# A nanobody against an archaeal prefoldin subunit

The starting nanobody lays its three binding loops across a mostly helical surface of its target, an archaeal prefoldin subunit.

Target: MSLNGEHMSEMEQFQVVVSEIQSVRQQMASLNAQIMELKATSDAVTNQPAELSLHQQLGGILIEVADRKSLIEVLNKDVSTLTEHLERLQTREVDLVNSYEELKKVLEGSN

Starting nanobody: QVQLVESGGGLVQPGRSLRLSCAASGYKLRFATVAWYRQAPGKQRELVASISSSGRTDYADSVKGRFTISRDNGKNTVYLQMNSLKPEDTAVYYCNVEFADYWGQGTQVTVSS

Folding the sequences together gives this model.
């Protein structure tokens, strides 16, 4: 159990690190799924025949897409933004795993 | 109890150097990312530099090449070496450790002629 403002043992630090690894991995999976969906949507919009209309859902309504190029630009920008966030989470996971390994060594040496 | 104590600030002329220290008690810094933040009057607190448990460092663009973050695990202390100080570096500097949910009073750095 983490106790802010009080002494935090190596076991408590270990438990927090494990929880954070699980949280980061869940966030990475969610972002990866969102990125895949956005890429698929961008591809679908790009490949839609020009004579067929496109609509996007906003809340409970569908709105006709007037400018396909602008929609594709927004989707690709969103992919780029989420990919940067995913990369930051990947780096954080590496650091957390290193903390996990170092804490594990200390705790095993105490036994 | 967990405590982070920042020190090493002061009033200096532009172009001079300061070394900030962040000493921790009740928490082992070796296992966590430690970061320096700064907050100038009327501005939001911004990340300045960080050092991970594996030694990986990151810096804000405004301080790259001038500031160096380092760690001494034997002393449970993280340092921020600040060279070529500019008036724009004037701020209260805070250290923060991941998983710690508080901020100390910080240390004031003032750069002026």

Numbering is sequential along each chain, not by an antibody scheme. In CDR1, Gly26, Tyr27 and Lys28 meet the target's Met8, Glu10 and Gln13, while Arg30 and Phe31 reach the helix bearing its Glu102. CDR2 gathers around target Asp95. In CDR3, Glu98 pairs with target Arg92, and Phe99 rests against target Val16, Val17 and Glu20. All structures and binding outcomes here are computed, and none has been tested by experiment.

## The loops across the helices

What does Arg30Met+Phe99Trp do? Computed binding goes down, and the starting design remains the parent, the best so far. Methionine cannot keep Arg30's salt bridge to target Glu102, and tryptophan needs more room than Phe99 beside the target's valines. Either could matter, but the model cannot place this design reliably.

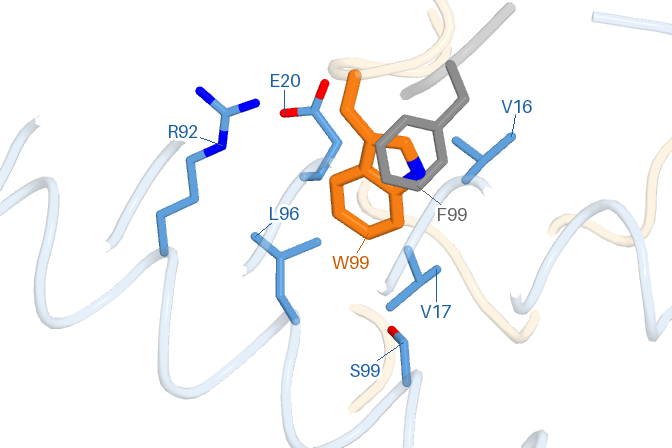
Phe99Trp near target Val16, Val17 and Glu20, with the old side chain gray, the new one orange and target residues blue. Here and below, any dashes link polar atoms that lie close in one sampled model; the text counts only contacts that most of the models share.

How about Ser54Gly+Phe99His? Predicted binding is about the same, so the parent stays. Histidine leaves the target's valines to lie against its Glu20 and Leu96. In CDR2, Gly54 only grazes target Asn98, where serine packed, and Ser52 and Ser53 lose their hydrogen bonds to target Asp95. The edits may each be neutral, or they may cancel.

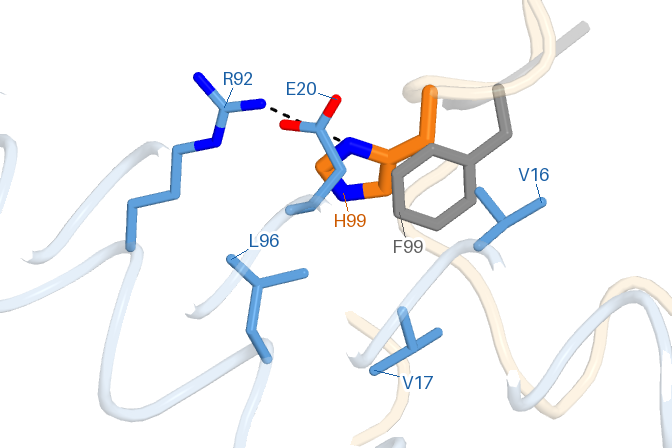
Phe99His among target Val16, Val17, Glu20 and Leu96.

What follows from Ala32Gln+Arg56Asn? The design is a far poorer predicted binder, with no dependable placement. Arg56 lies against target Thr91 and pairs with target Asp95, a salt bridge that neutral asparagine cannot make. Ala32 just brushes target Ser99, so glutamine might also crowd that spot.

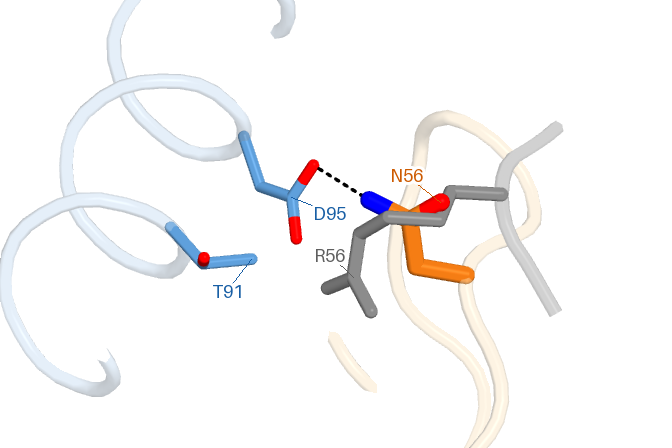
Arg56Asn beside target Thr91 and Asp95.

And Phe99His+Tyr102Met? The modelled interaction gets stronger, and this becomes the parent. His99 trades target Val16 for Leu96 while staying against Val17 and Glu20, whose charge may suit a polar ring. The binder's Phe31 gains target Glu10, although CDR2 loses hydrogen bonds to target Asp95 and Asn98. Neither tyrosine nor methionine at 102 touches the target steadily, so contacts do not explain that edit's share.

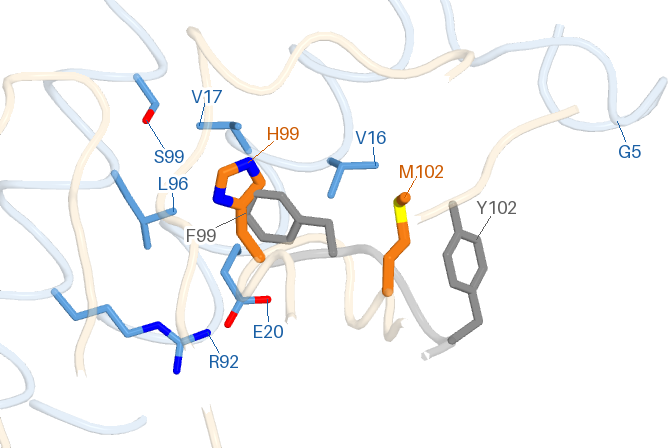
Phe99His+Tyr102Met, with target Val16, Val17, Glu20 and Leu96.

What happens with Arg30Gly+Ser52Ala? Computed binding holds level, and neither edit is kept. In this parent Arg30 only skims target Glu102 and Val106, so glycine probably gives up little. Ala52 sits against target Asp95 as serine does, suggesting that the hydroxyl is dispensable. His99 also slips off target Val17.

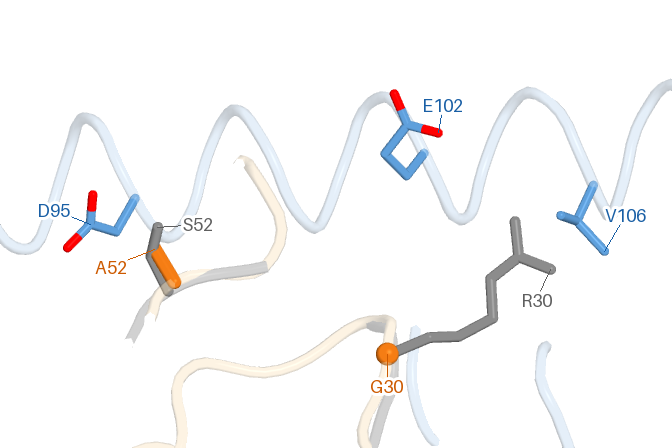
Arg30Gly+Ser52Ala, with target Asp95, Glu102 and Val106.

## CDR3, CDR1 and the target's N-terminal stretch

Where does Ala100Phe+Met102Tyr lead? It gives a poorer predicted binder. Alanine scarcely reaches target Val16, whereas Phe100 covers both it and target Met8; the restored Tyr102 has no steady partner. Elsewhere, gains include Glu98's salt bridge to target Arg92, but Phe31 loses target Glu10 and His99 loses target Val17. The new packing may come at the expense of fit elsewhere.

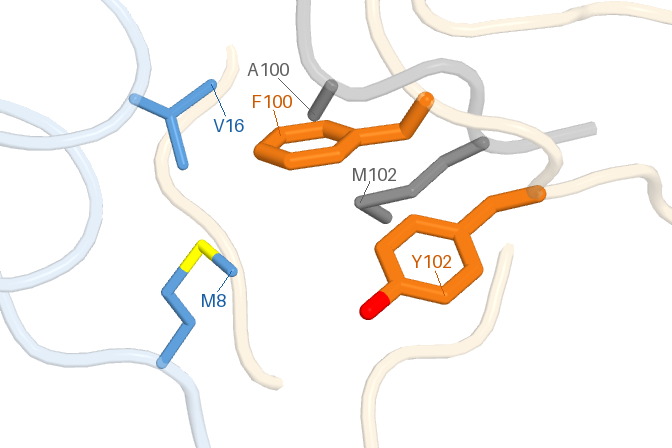
Ala100Phe+Met102Tyr, with target Met8 and Val16.

What of Ser54Gly+Ala100Pro? Computed binding goes up, and both edits pass into the parent. Pro100 settles against target Leu3 and Met8, and Glu98 pairs with target Arg92, though His99 loses target Val17. Proline may help by combining a compact nonpolar surface with a stiffer loop. Position 54 stays marginal beside target Asn98, but its contribution cannot be separated out.

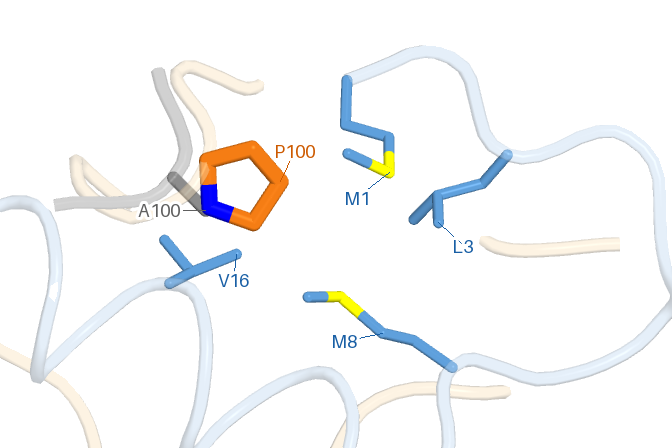
Ala100Pro near target Leu3, Met8 and Val16.

How does Gly26Asp+Ala32Pro fare? The modelled interaction gets much weaker. Asp26 keeps the backbone hydrogen bond to target Met8 and adds contact with target Glu6 and His7. Pro32 lightly touches target Gln13 and Ser99, and Glu98 loses its salt bridge. Repulsion between Asp26 and target Glu6, or proline distorting CDR1, could be responsible.

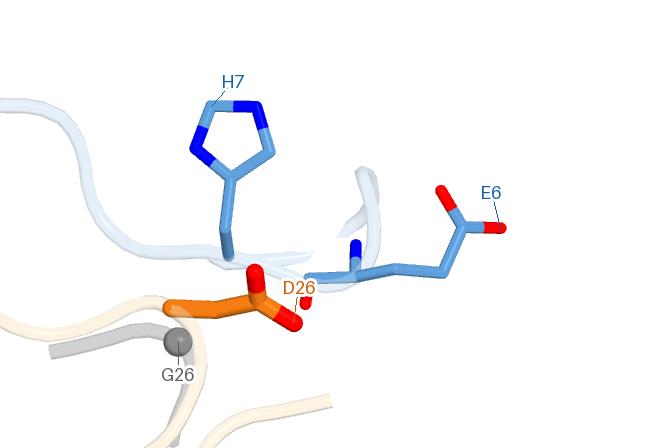
Gly26Asp beside target Glu6 and His7.

What about Tyr27Asn+Ala32Gln? Computed binding drops sharply, and the binder's position becomes uncertain. Tyr27 spreads its ring over target Met8 and Gln13, a surface that small, polar asparagine is unlikely to cover. Glutamine again adds bulk near target Ser99, so the loss cannot be assigned to the missing ring alone.

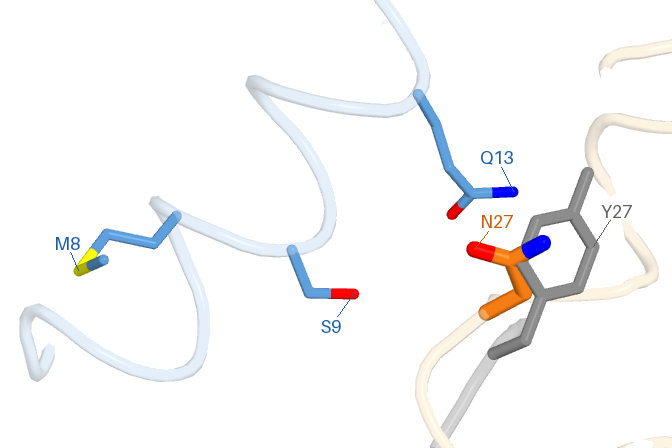
Tyr27Asn beside target Met8, Ser9 and Gln13.

## Around target Arg92, Asp95 and Leu96

What does Thr33Ile+Pro100Leu bring? This is a poorer predicted binder, and the parent stands. Ile33 lies against target Asp95 and Leu96, where threonine hardly reaches Asp95. Leu100, however, gives up proline's contact with target Leu3 and Met8 and finds no steady replacement. That loss plausibly outweighs anything isoleucine adds.

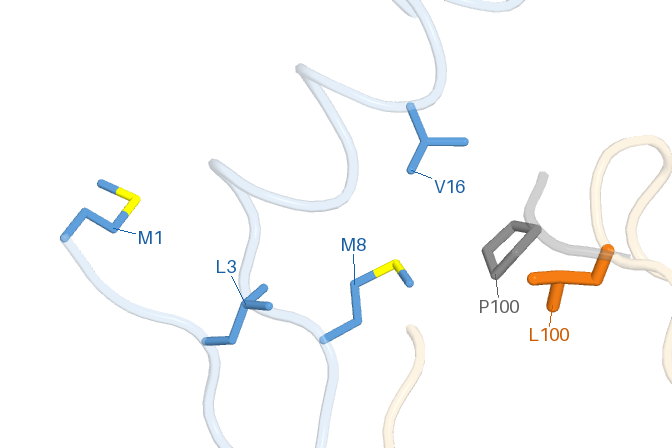
Pro100Leu near target Leu3, Met8 and Val16.

And Thr33Ile+Glu98Pro? The design is a better predicted binder and becomes the parent. Ile33 now fits against target Arg92, Asp95 and Leu96. Pro98 forfeits the salt bridge to target Arg92, but His99 packs against that arginine and hydrogen-bonds to both it and target Glu20. Together, the edits appear to exchange a charge pair for closer packing and a better-placed histidine.

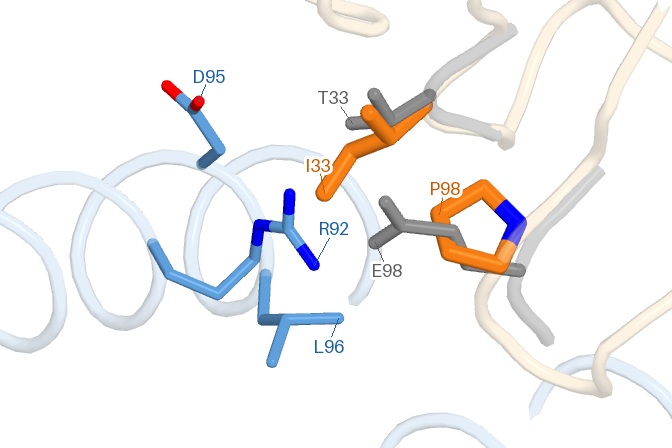
Thr33Ile+Glu98Pro, with target Arg92, Asp95 and Leu96.

## The flanks, from target Met8 to Asp95

What comes of Tyr27Ser+Ser52His? The modelled interaction is far weaker, with no trustworthy bound arrangement. Serine removes the ring that lies on target Met8 and Gln13, while histidine adds bulk where Ser52 already meets target Asp95. Lost packing and new crowding are both reasonable explanations.

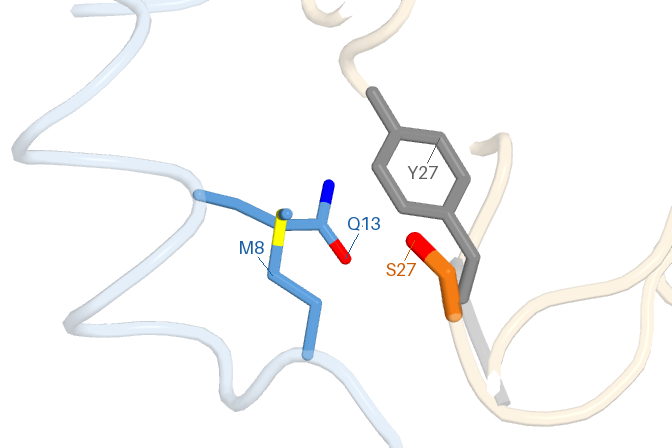
Tyr27Ser laid onto the parent's pose, beside target Met8 and Gln13.

How does Gly26Arg+Ala32Asn compare? Computed binding falls steeply, and no reliable complex emerges. Gly26 bonds to target Met8 through its backbone, perhaps in a shape that other residues adopt less easily. Every replacement of Ala32 accompanies a large loss, which suggests limited room, although each comes with another edit.

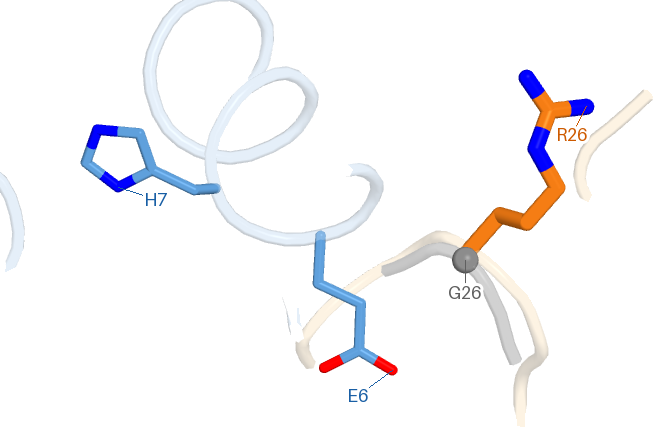
Gly26Arg beside target Glu6 and His7.

What is the effect of Lys28Asn+Ser52Thr? It makes a much poorer predicted binder. Asn28 retains the backbone hydrogen bond to target Gln13 but loses lysine's packing and salt bridge with target Glu10. Thr52 meets target Asp95 as serine does. The lost lysine contacts seem the likelier cause, though threonine's branching could contribute.

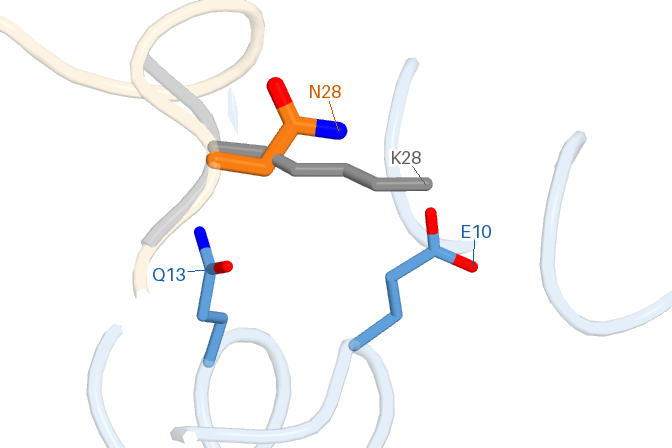
Lys28Asn beside target Glu10 and Gln13.

What about Lys28Asn+Pro100Leu? The modelled interaction weakens greatly. Asn28 makes only glancing contact with target Glu10 and Gln13. Leu100 touches target Met8 and Val16, just as proline does in this parent, yet His99 loses its hydrogen bonds and its packing against target Arg92. Proline may therefore help hold its neighbour in place.

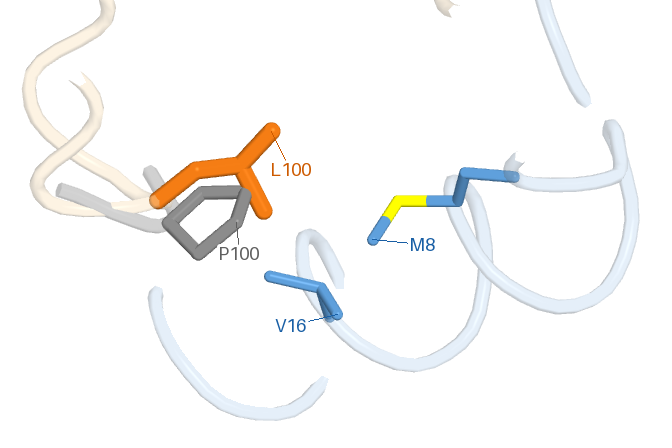
Pro100Leu beside target Met8 and Val16.

How does Arg56Asn+Pro100Ala turn out? Computed binding goes far down, and the model settles on no convincing placement. Asparagine removes the charge facing target Asp95, while alanine offers target Met8 and Val16 less surface and frees the loop. Both designs carrying Arg56Asn fare badly, which implicates the salt bridge without isolating it.

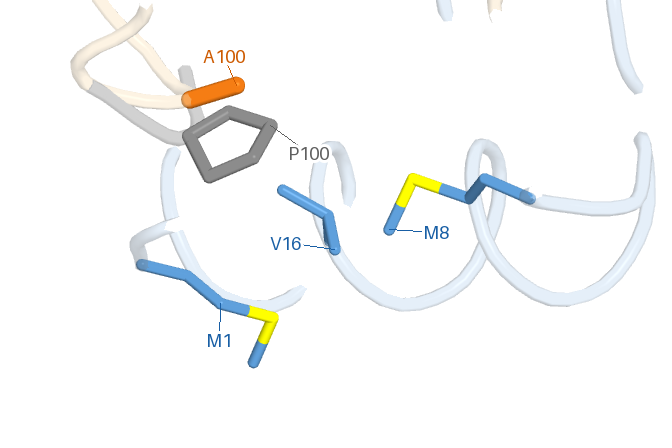
Pro100Ala near target Met1, Met8 and Val16.

## The whole interface

The best design overall carries Thr33Ile+Ser54Gly+Glu98Pro+Phe99His+Ala100Pro+Tyr102Met. It is a far better predicted binder than the starting nanobody, and its interface is modelled with moderate confidence.

Final nanobody: QVQLVESGGGLVQPGRSLRLSCAASGYKLRFAIVAWYRQAPGKQRELVASISSGGRTDYADSVKGRFTISRDNGKNTVYLQMNSLKPEDTAVYYCNVPHPDMWGQGTQVTVSS

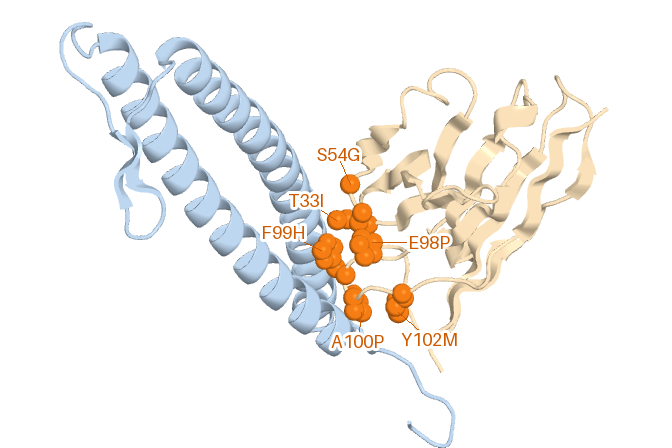
The final complex, with the target pale blue, the binder pale orange and side chains that differ from the start as orange spheres.

The predictions favor positive charges at binder positions 28 and 56, facing target Glu10 and Asp95. They also favor keeping the aromatic Tyr27 against target Met8 and Gln13. Phe31, never edited, supplies further packing around target Leu103. At the centre, the preferred combination is nonpolar Ile33, a hydrogen-bonding His99 between target Glu20 and Arg92, and prolines at 98 and 100. Binder positions 30 and 54 appear more tolerant.

The same predictions argue for keeping Gly26, Ala32 and binder position 52 small, and against shrinking Tyr27, neutralizing Lys28 or Arg56, or placing leucine or phenylalanine at 100. Because the edits come in pairs, each of these preferences remains an inference.